Mutating a minibinder against a LAGLIDADG homing endonuclease domain

The target is a homing endonuclease LAGLIDADG domain-containing protein from Prokaryotic dsDNA virus sp.

Target sequence: MFNTNQLQGILLSVAKPEIHIARSDSNHIGYRVRVRVNIRGSQKFLEYIQRTLLQQGIESKLKQKEHKSRPRPILIISGKDNINKIVTLVPHHLPDAKDAWFDFRKVAIIMDKGEHHTLEGLDEILKIKGEI

Starting binder sequence: MNMTIEELKKGIKIYEKILDKLEKEAQKLAAEVVKNLNNGKKTKKVKKEARETVEQFNEADEILVMFEMRLEELEKEAQ

Predicted complex (target, then binder):
Amino acid sequence: MFNTNQLQGILLSVAKPEIHIARSDSNHIGYRVRVRVNIRGSQKFLEYIQRTLLQQGIESKLKQKEHKSRPRPILIISGKDNINKIVTLVPHHLPDAKDAWFDFRKVAIIMDKGEHHTLEGLDEILKIKGEI
Amino acid sequence: MNMTIEELKKGIKIYEKILDKLEKEAQKLAAEVVKNLNNGKKTKKVKKEARETVEQFNEADEILVMFEMRLEELEKEAQ
Repeated sequence: MFNTNQLQGILLSVAKPEIHIARSDSNHIGYRVRVRVNIRGSQKFLEYIQRTLLQQGIESKLKQKEHKSRPRPILIISGKDNINKIVTLVPHHLPDAKDAWFDFRKVAIIMDKGEHHTLEGLDEILKIKGEI
Repeated sequence: MNMTIEELKKGIKIYEKILDKLEKEAQKLAAEVVKNLNNGKKTKKVKKEARETVEQFNEADEILVMFEMRLEELEKEAQ
């Protein structure tokens, strides 16, 4: 289906790296940062991607139906180990400063260090997202 | 969809060929994205082409699934 080089190109072209910040009363700083990579497509396409990701040691969840209002397949990559592996897998050359993977990689590094649990780390993540 | 069993079988074969072609094109474009990136070349156009080809693959696969499901229904009714 896809070799590693083709997988990298697919991820650069169609994957949606997402950074989500939400209010959380159970968190010391009152906010929780979550990251994941979403890929939307047909069941067959996503099964190809999931198989190839697994060959790279990256686990993912394939949902046949994303949710009730969007009953279409989605492939979700989440969790500290999987996120670290996928940001390493995806080439990080930067012909442009506005590549979504560039920002996502910066946030993933902050989170790998646990710094997203501090106000300083949260502030940096907000700056990367352009919210402050 | 008011298709006969024979029309559905023909449509399935056509769409299987379309999917094979689009898969090969998506593989080619995906590899080209990385090649351009590694050679310091722009990737915006080829990434757009890759995304469009994957979208076409996804659309064709959805149609194929619809034909396969309808064929299964009709074959059950004929038993």

Every structure and outcome here is computed, and none comes from a binding experiment.

We begin with F57E, in the binder's second helix, and predicted binding is far weaker. F57 lies against target K44 and F45, whereas with glutamate the binder has no reliably predicted placement. A charged side chain is probably a poor substitute for a ring that covers another ring and the hydrocarbon stem of a lysine. We keep the starting design as the parent sequence, the best so far.

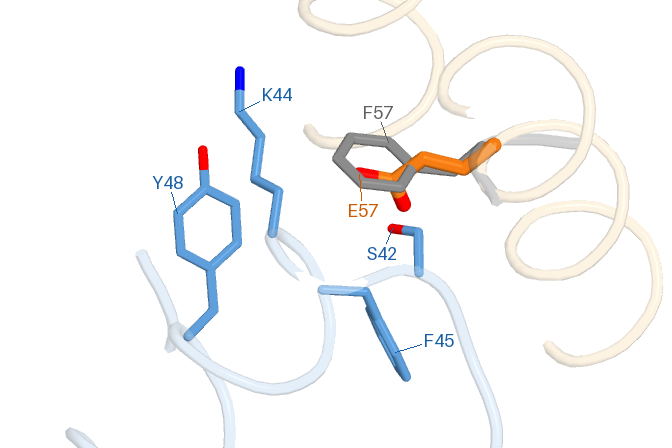
F57E overlaid on the parent's pose near target S42, K44, F45 and Y48, with the old side chain gray, the new one orange and target residues blue. These views use one predicted model apiece and draw its polar contacts as dashes; the discussion ignores those that don't recur across predictions.

The next step, L37V in the first helix, strengthens predicted binding. Leucine rests on target P91, H93 and P95; valine keeps the prolines and lets go of the histidine. Elsewhere, binder R51 gains packing against target S13. A shorter nonpolar side chain may sit more comfortably against this loop. L37V joins the parent sequence.

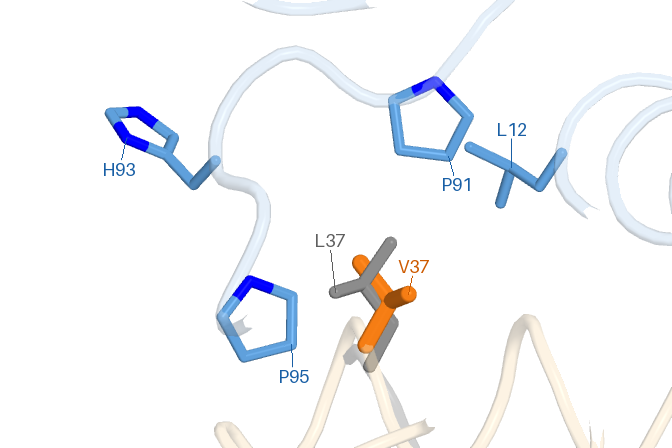
L37V with target L12, P91, H93 and P95.

With E62D, in the second helix, predicted binding is weaker. Glutamate forms a salt bridge with target R72, while aspartate only grazes target S42. The charge is the same, but the side chain is one carbon shorter, so reach is the likely problem. E62 stays.

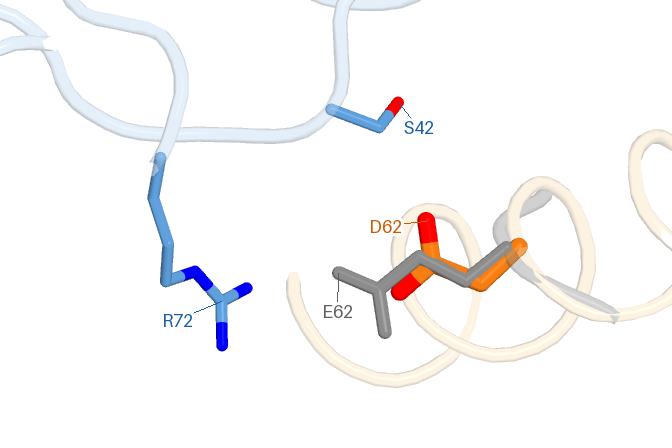
E62D with target S42 and R72.

Back in the first helix, E23I gives stronger predicted binding. Glutamate lies against target Y48 and hydrogen bonds to it and to the backbone of target M1. Isoleucine gives up those bonds but packs against both F2 and Y48, and binder E55 gains a salt bridge with target R72. These aromatic neighbours seem to prefer nonpolar contact to a carboxylate. The parent sequence now carries L37V+E23I.

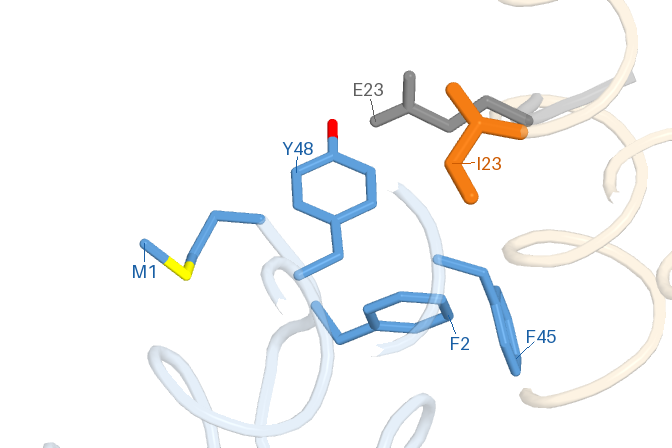
E23I with target M1, F2, F45 and Y48.

A50L, in the second helix, leaves predicted binding about where it is. Alanine hardly reaches target S13, and leucine packs against both S13 and I10. However, binder R51 loses its packing on target S13, and binder V54 on target V14. The gains and losses may cancel, and we keep alanine.

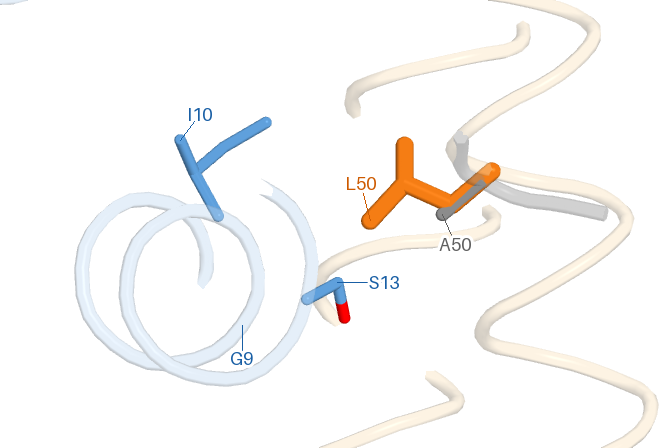
A50L with target G9, I10 and S13.

In the loop between the binder's helices, K42P makes no real difference to predicted binding. Lysine and proline each just brush target D96, so the positive charge apparently contributes little. The parent sequence is unchanged.

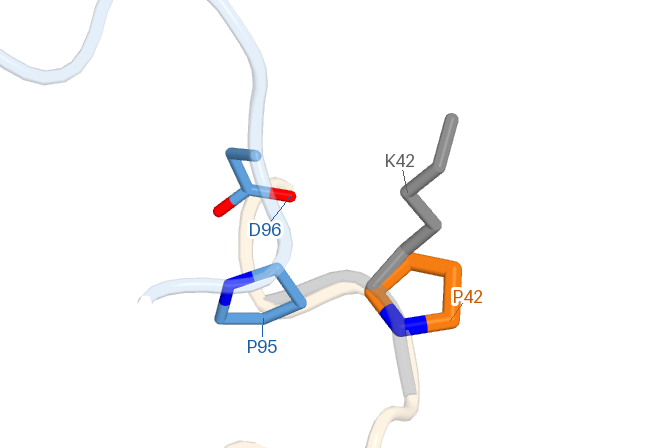
K42P with target P95 and D96.

Now we reverse a charge in the second helix with E59R, and predicted binding holds level. Glutamate makes only marginal contact with target R72, and arginine puts a like charge near it. We might expect repulsion, but flexible side chains at the edge of an interface can perhaps avoid each other. The mutation is not kept.

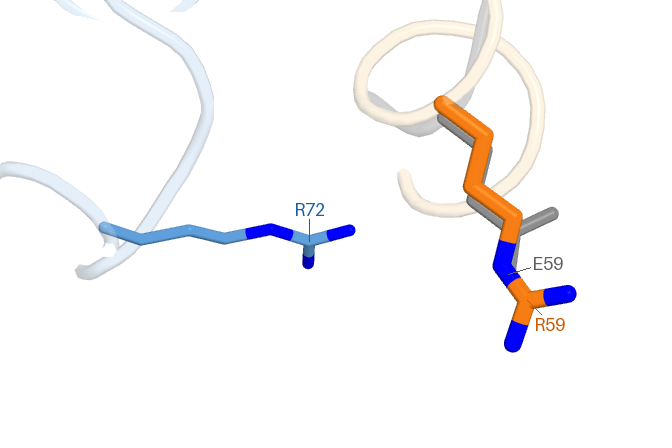
E59R with target R72.

Removing that charge with E59L also leaves predicted binding much the same. Leucine, like glutamate, only skims target R72. Negative, positive and nonpolar side chains all fare alike, suggesting that little depends on this position. E59 remains.

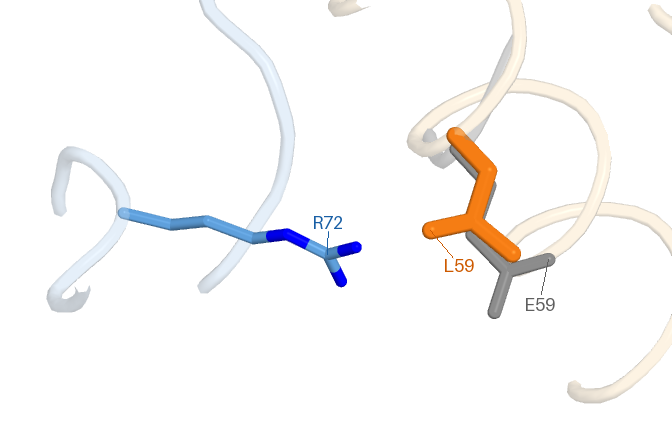
E59L with target R72.

The following step is A30L, in the first helix, with no clear change in predicted binding. Alanine nestles against target Q6, G9 and I10, and leucine retains only G9 and I10. Binder V33 also comes away from target G9, and binder V54 from target V14. The extra bulk is tolerated but brings no benefit, so alanine stays.

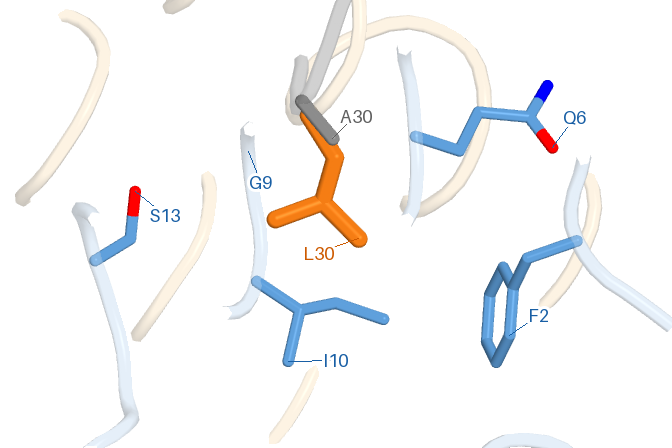
A30L with target F2, Q6, G9, I10 and S13.

Predicted binding is similarly unmoved by K13A, also in the first helix. Neither lysine nor alanine makes lasting contact with the target, which fits a position outside the interface. We keep the lysine.

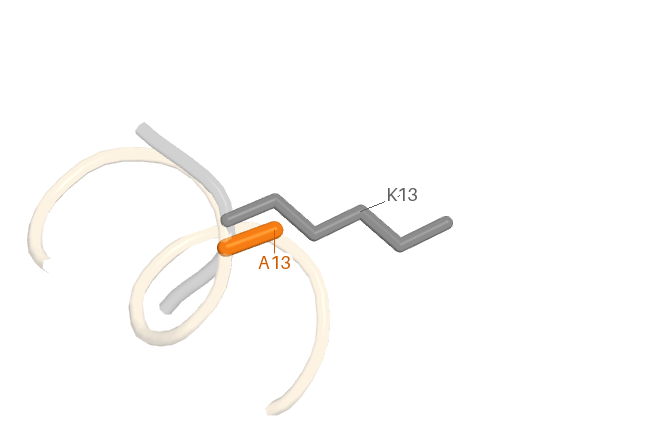
K13A, with no target residue near enough to be drawn.

R51K, in the second helix, yields predicted binding on a par with the parent sequence. Arginine leans on target S13, and lysine leans on neighbouring V14 instead. One long, positive side chain stands in for another with a small shift in contact. The mutation is set aside.

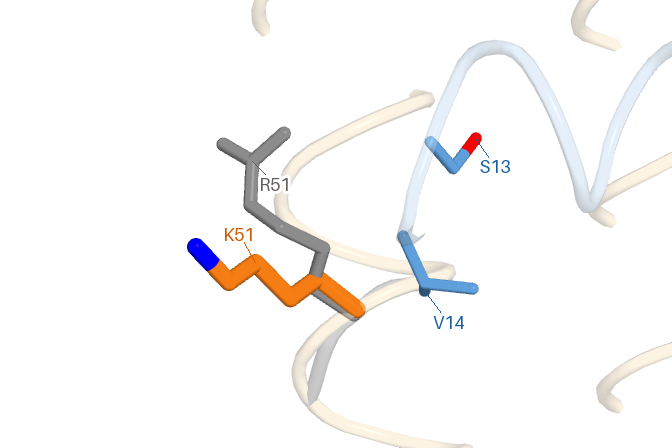
R51K with target S13 and V14.

Further along that helix, D61Y has little effect on predicted binding. Aspartate hydrogen bonds to target S42 and the backbone of target K44, and forms a salt bridge with K44. Tyrosine loses all of these polar interactions but still packs against both residues. Its broad ring may compensate, though the contacts alone do not explain why the loss costs so little. D61 is retained.

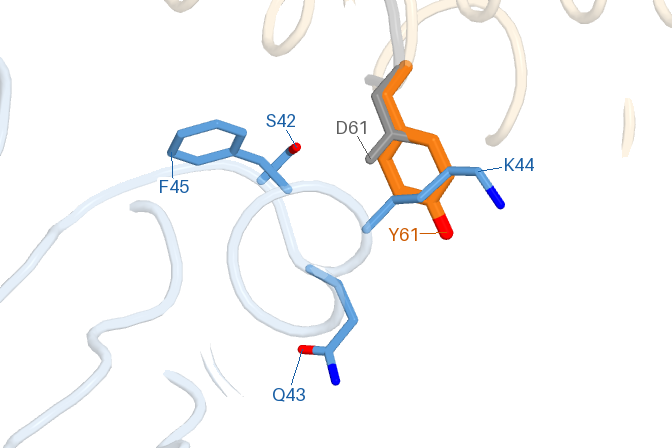
D61Y with target S42, Q43, K44 and F45.

We return to the first helix for I23V, and predicted binding is essentially unchanged. Valine packs against target F2 and Y48 just as isoleucine does, so the extra carbon of isoleucine seems dispensable. The parent sequence keeps I23.

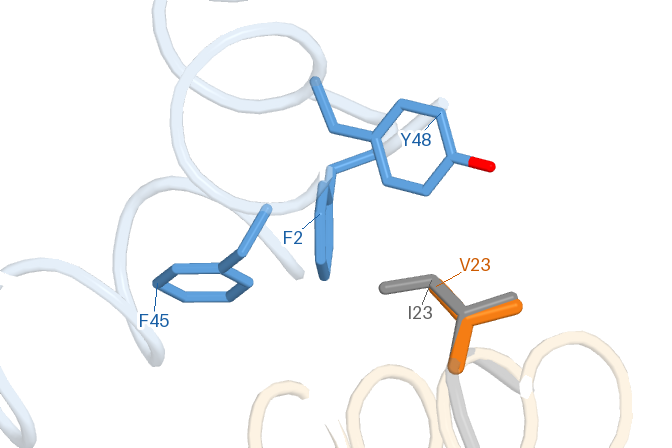
I23V with target F2, F45 and Y48.

With F57L, in the second helix, predicted binding becomes much weaker. Leucine still touches target F45 but loses the contact that phenylalanine makes with K44. The changes spread: binder N58 loses packing and a hydrogen bond with target S42, binder I23 moves from target F2 to K44, and binder D20 forms a salt bridge with K44. Since both glutamate and leucine fall far short, we can infer that the size and flat shape of the ring matter, and that being nonpolar is not enough. F57 stays.

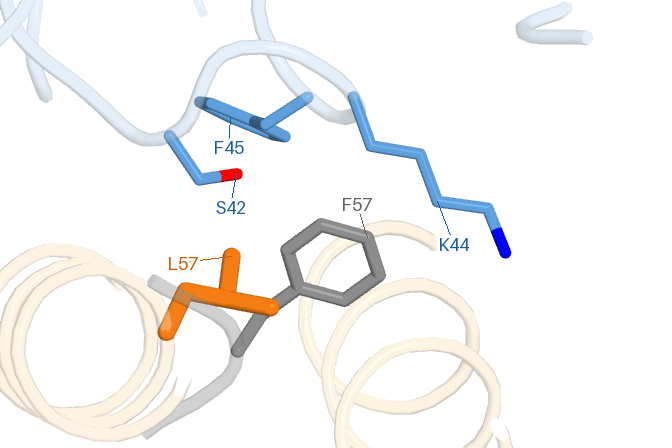
F57L with target S42, K44 and F45.

Next comes I23Y, which neither strengthens nor weakens predicted binding appreciably. Tyrosine keeps isoleucine's contacts with target F2 and Y48, and adds packing on target M1 and a hydrogen bond to its backbone. Isoleucine, valine and tyrosine perform alike, so the shared packing on F2 and Y48 probably matters more than size. We stay with isoleucine.

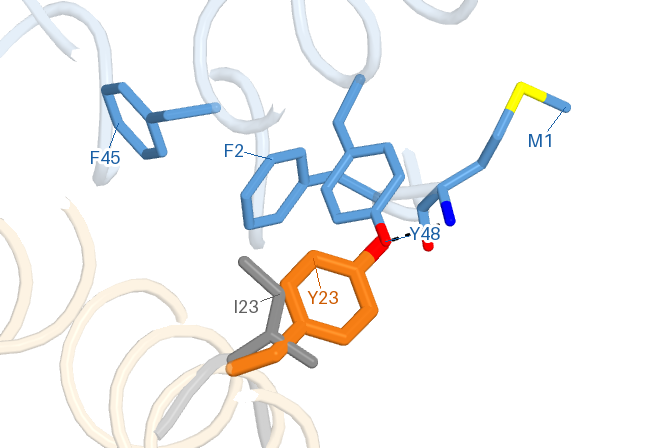
I23Y with target M1, F2, F45 and Y48.

In the binder's loop, K42E leaves predicted binding roughly as before. Lysine's faint contact with target D96 disappears, and glutamate finds no stable partner. Binder T43 gains packing on target P95, while binder V37 loses target P91 and binder K47 loses target L12. As with proline, the identity of residue 42 seems to matter little, and the mutation is dropped.

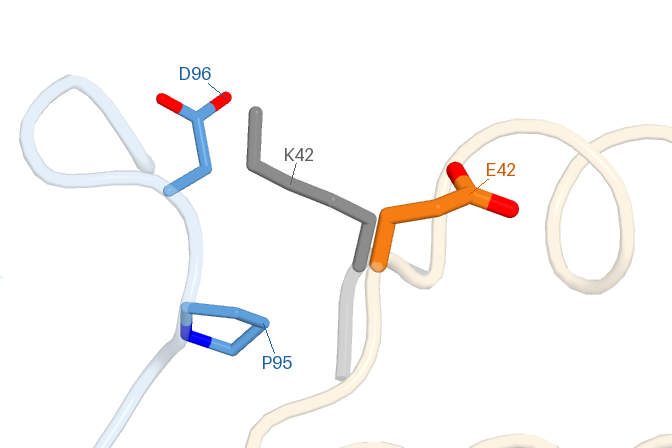
K42E with target P95 and D96.

Trimming a second-helix side chain with R51A also gives comparable predicted binding. Arginine packs on target S13, whereas alanine scarcely reaches S13 or V14. Together with the lysine result, this suggests that neither length nor charge is needed here. R51 remains.

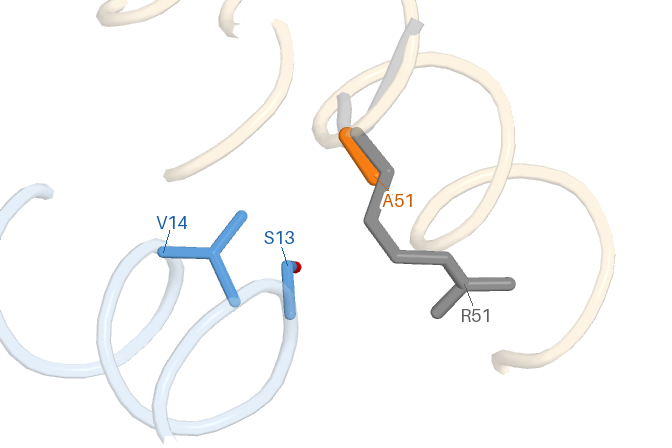
R51A with target S13 and V14.

The best design overall is therefore L37V+E23I, and its predicted binding is far stronger than that of the starting design, with a confidently modelled interface.

Final binder sequence: MNMTIEELKKGIKIYEKILDKLIKEAQKLAAEVVKNVNNGKKTKKVKKEARETVEQFNEADEILVMFEMRLEELEKEAQ

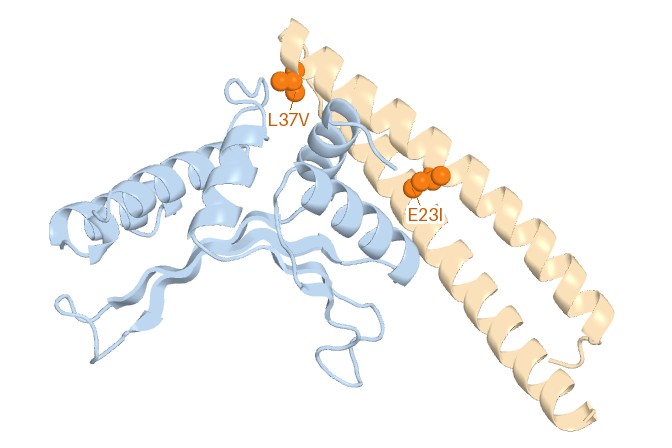
The final complex, with the target pale blue, the binder pale orange and the side chains that differ from the start shown as orange spheres.

So what does this target want from a binder? Above all, the predictions favor keeping phenylalanine at binder position 57, against target K44 and F45. At position 23 they favor an uncharged side chain that packs on target F2 and Y48, with isoleucine, valine and tyrosine all serving. At position 37, beside target P91 and P95, they favor valine over leucine, and at position 62 a glutamate long enough to pair with target R72.

Around these, the modelled interface has binder A30, V33 and V34 lying along the target helix from N5 to L12, and binder V54 against target V14 and F45. Polar contacts link binder Q27 to the backbone of target M1, N58 to target S42, E55 to target R72, T43 to target D96, and K47 to target D96 and D99. Of these binder residues only A30 is mutated, so the importance of the others is untested.

The predictions argue against glutamate or leucine at binder position 57, a return to glutamate at 23, and aspartate at 62. They show no gain from added bulk at 30 or 50, and they tolerate the mutations tried at 13, 42, 51, 59 and 61.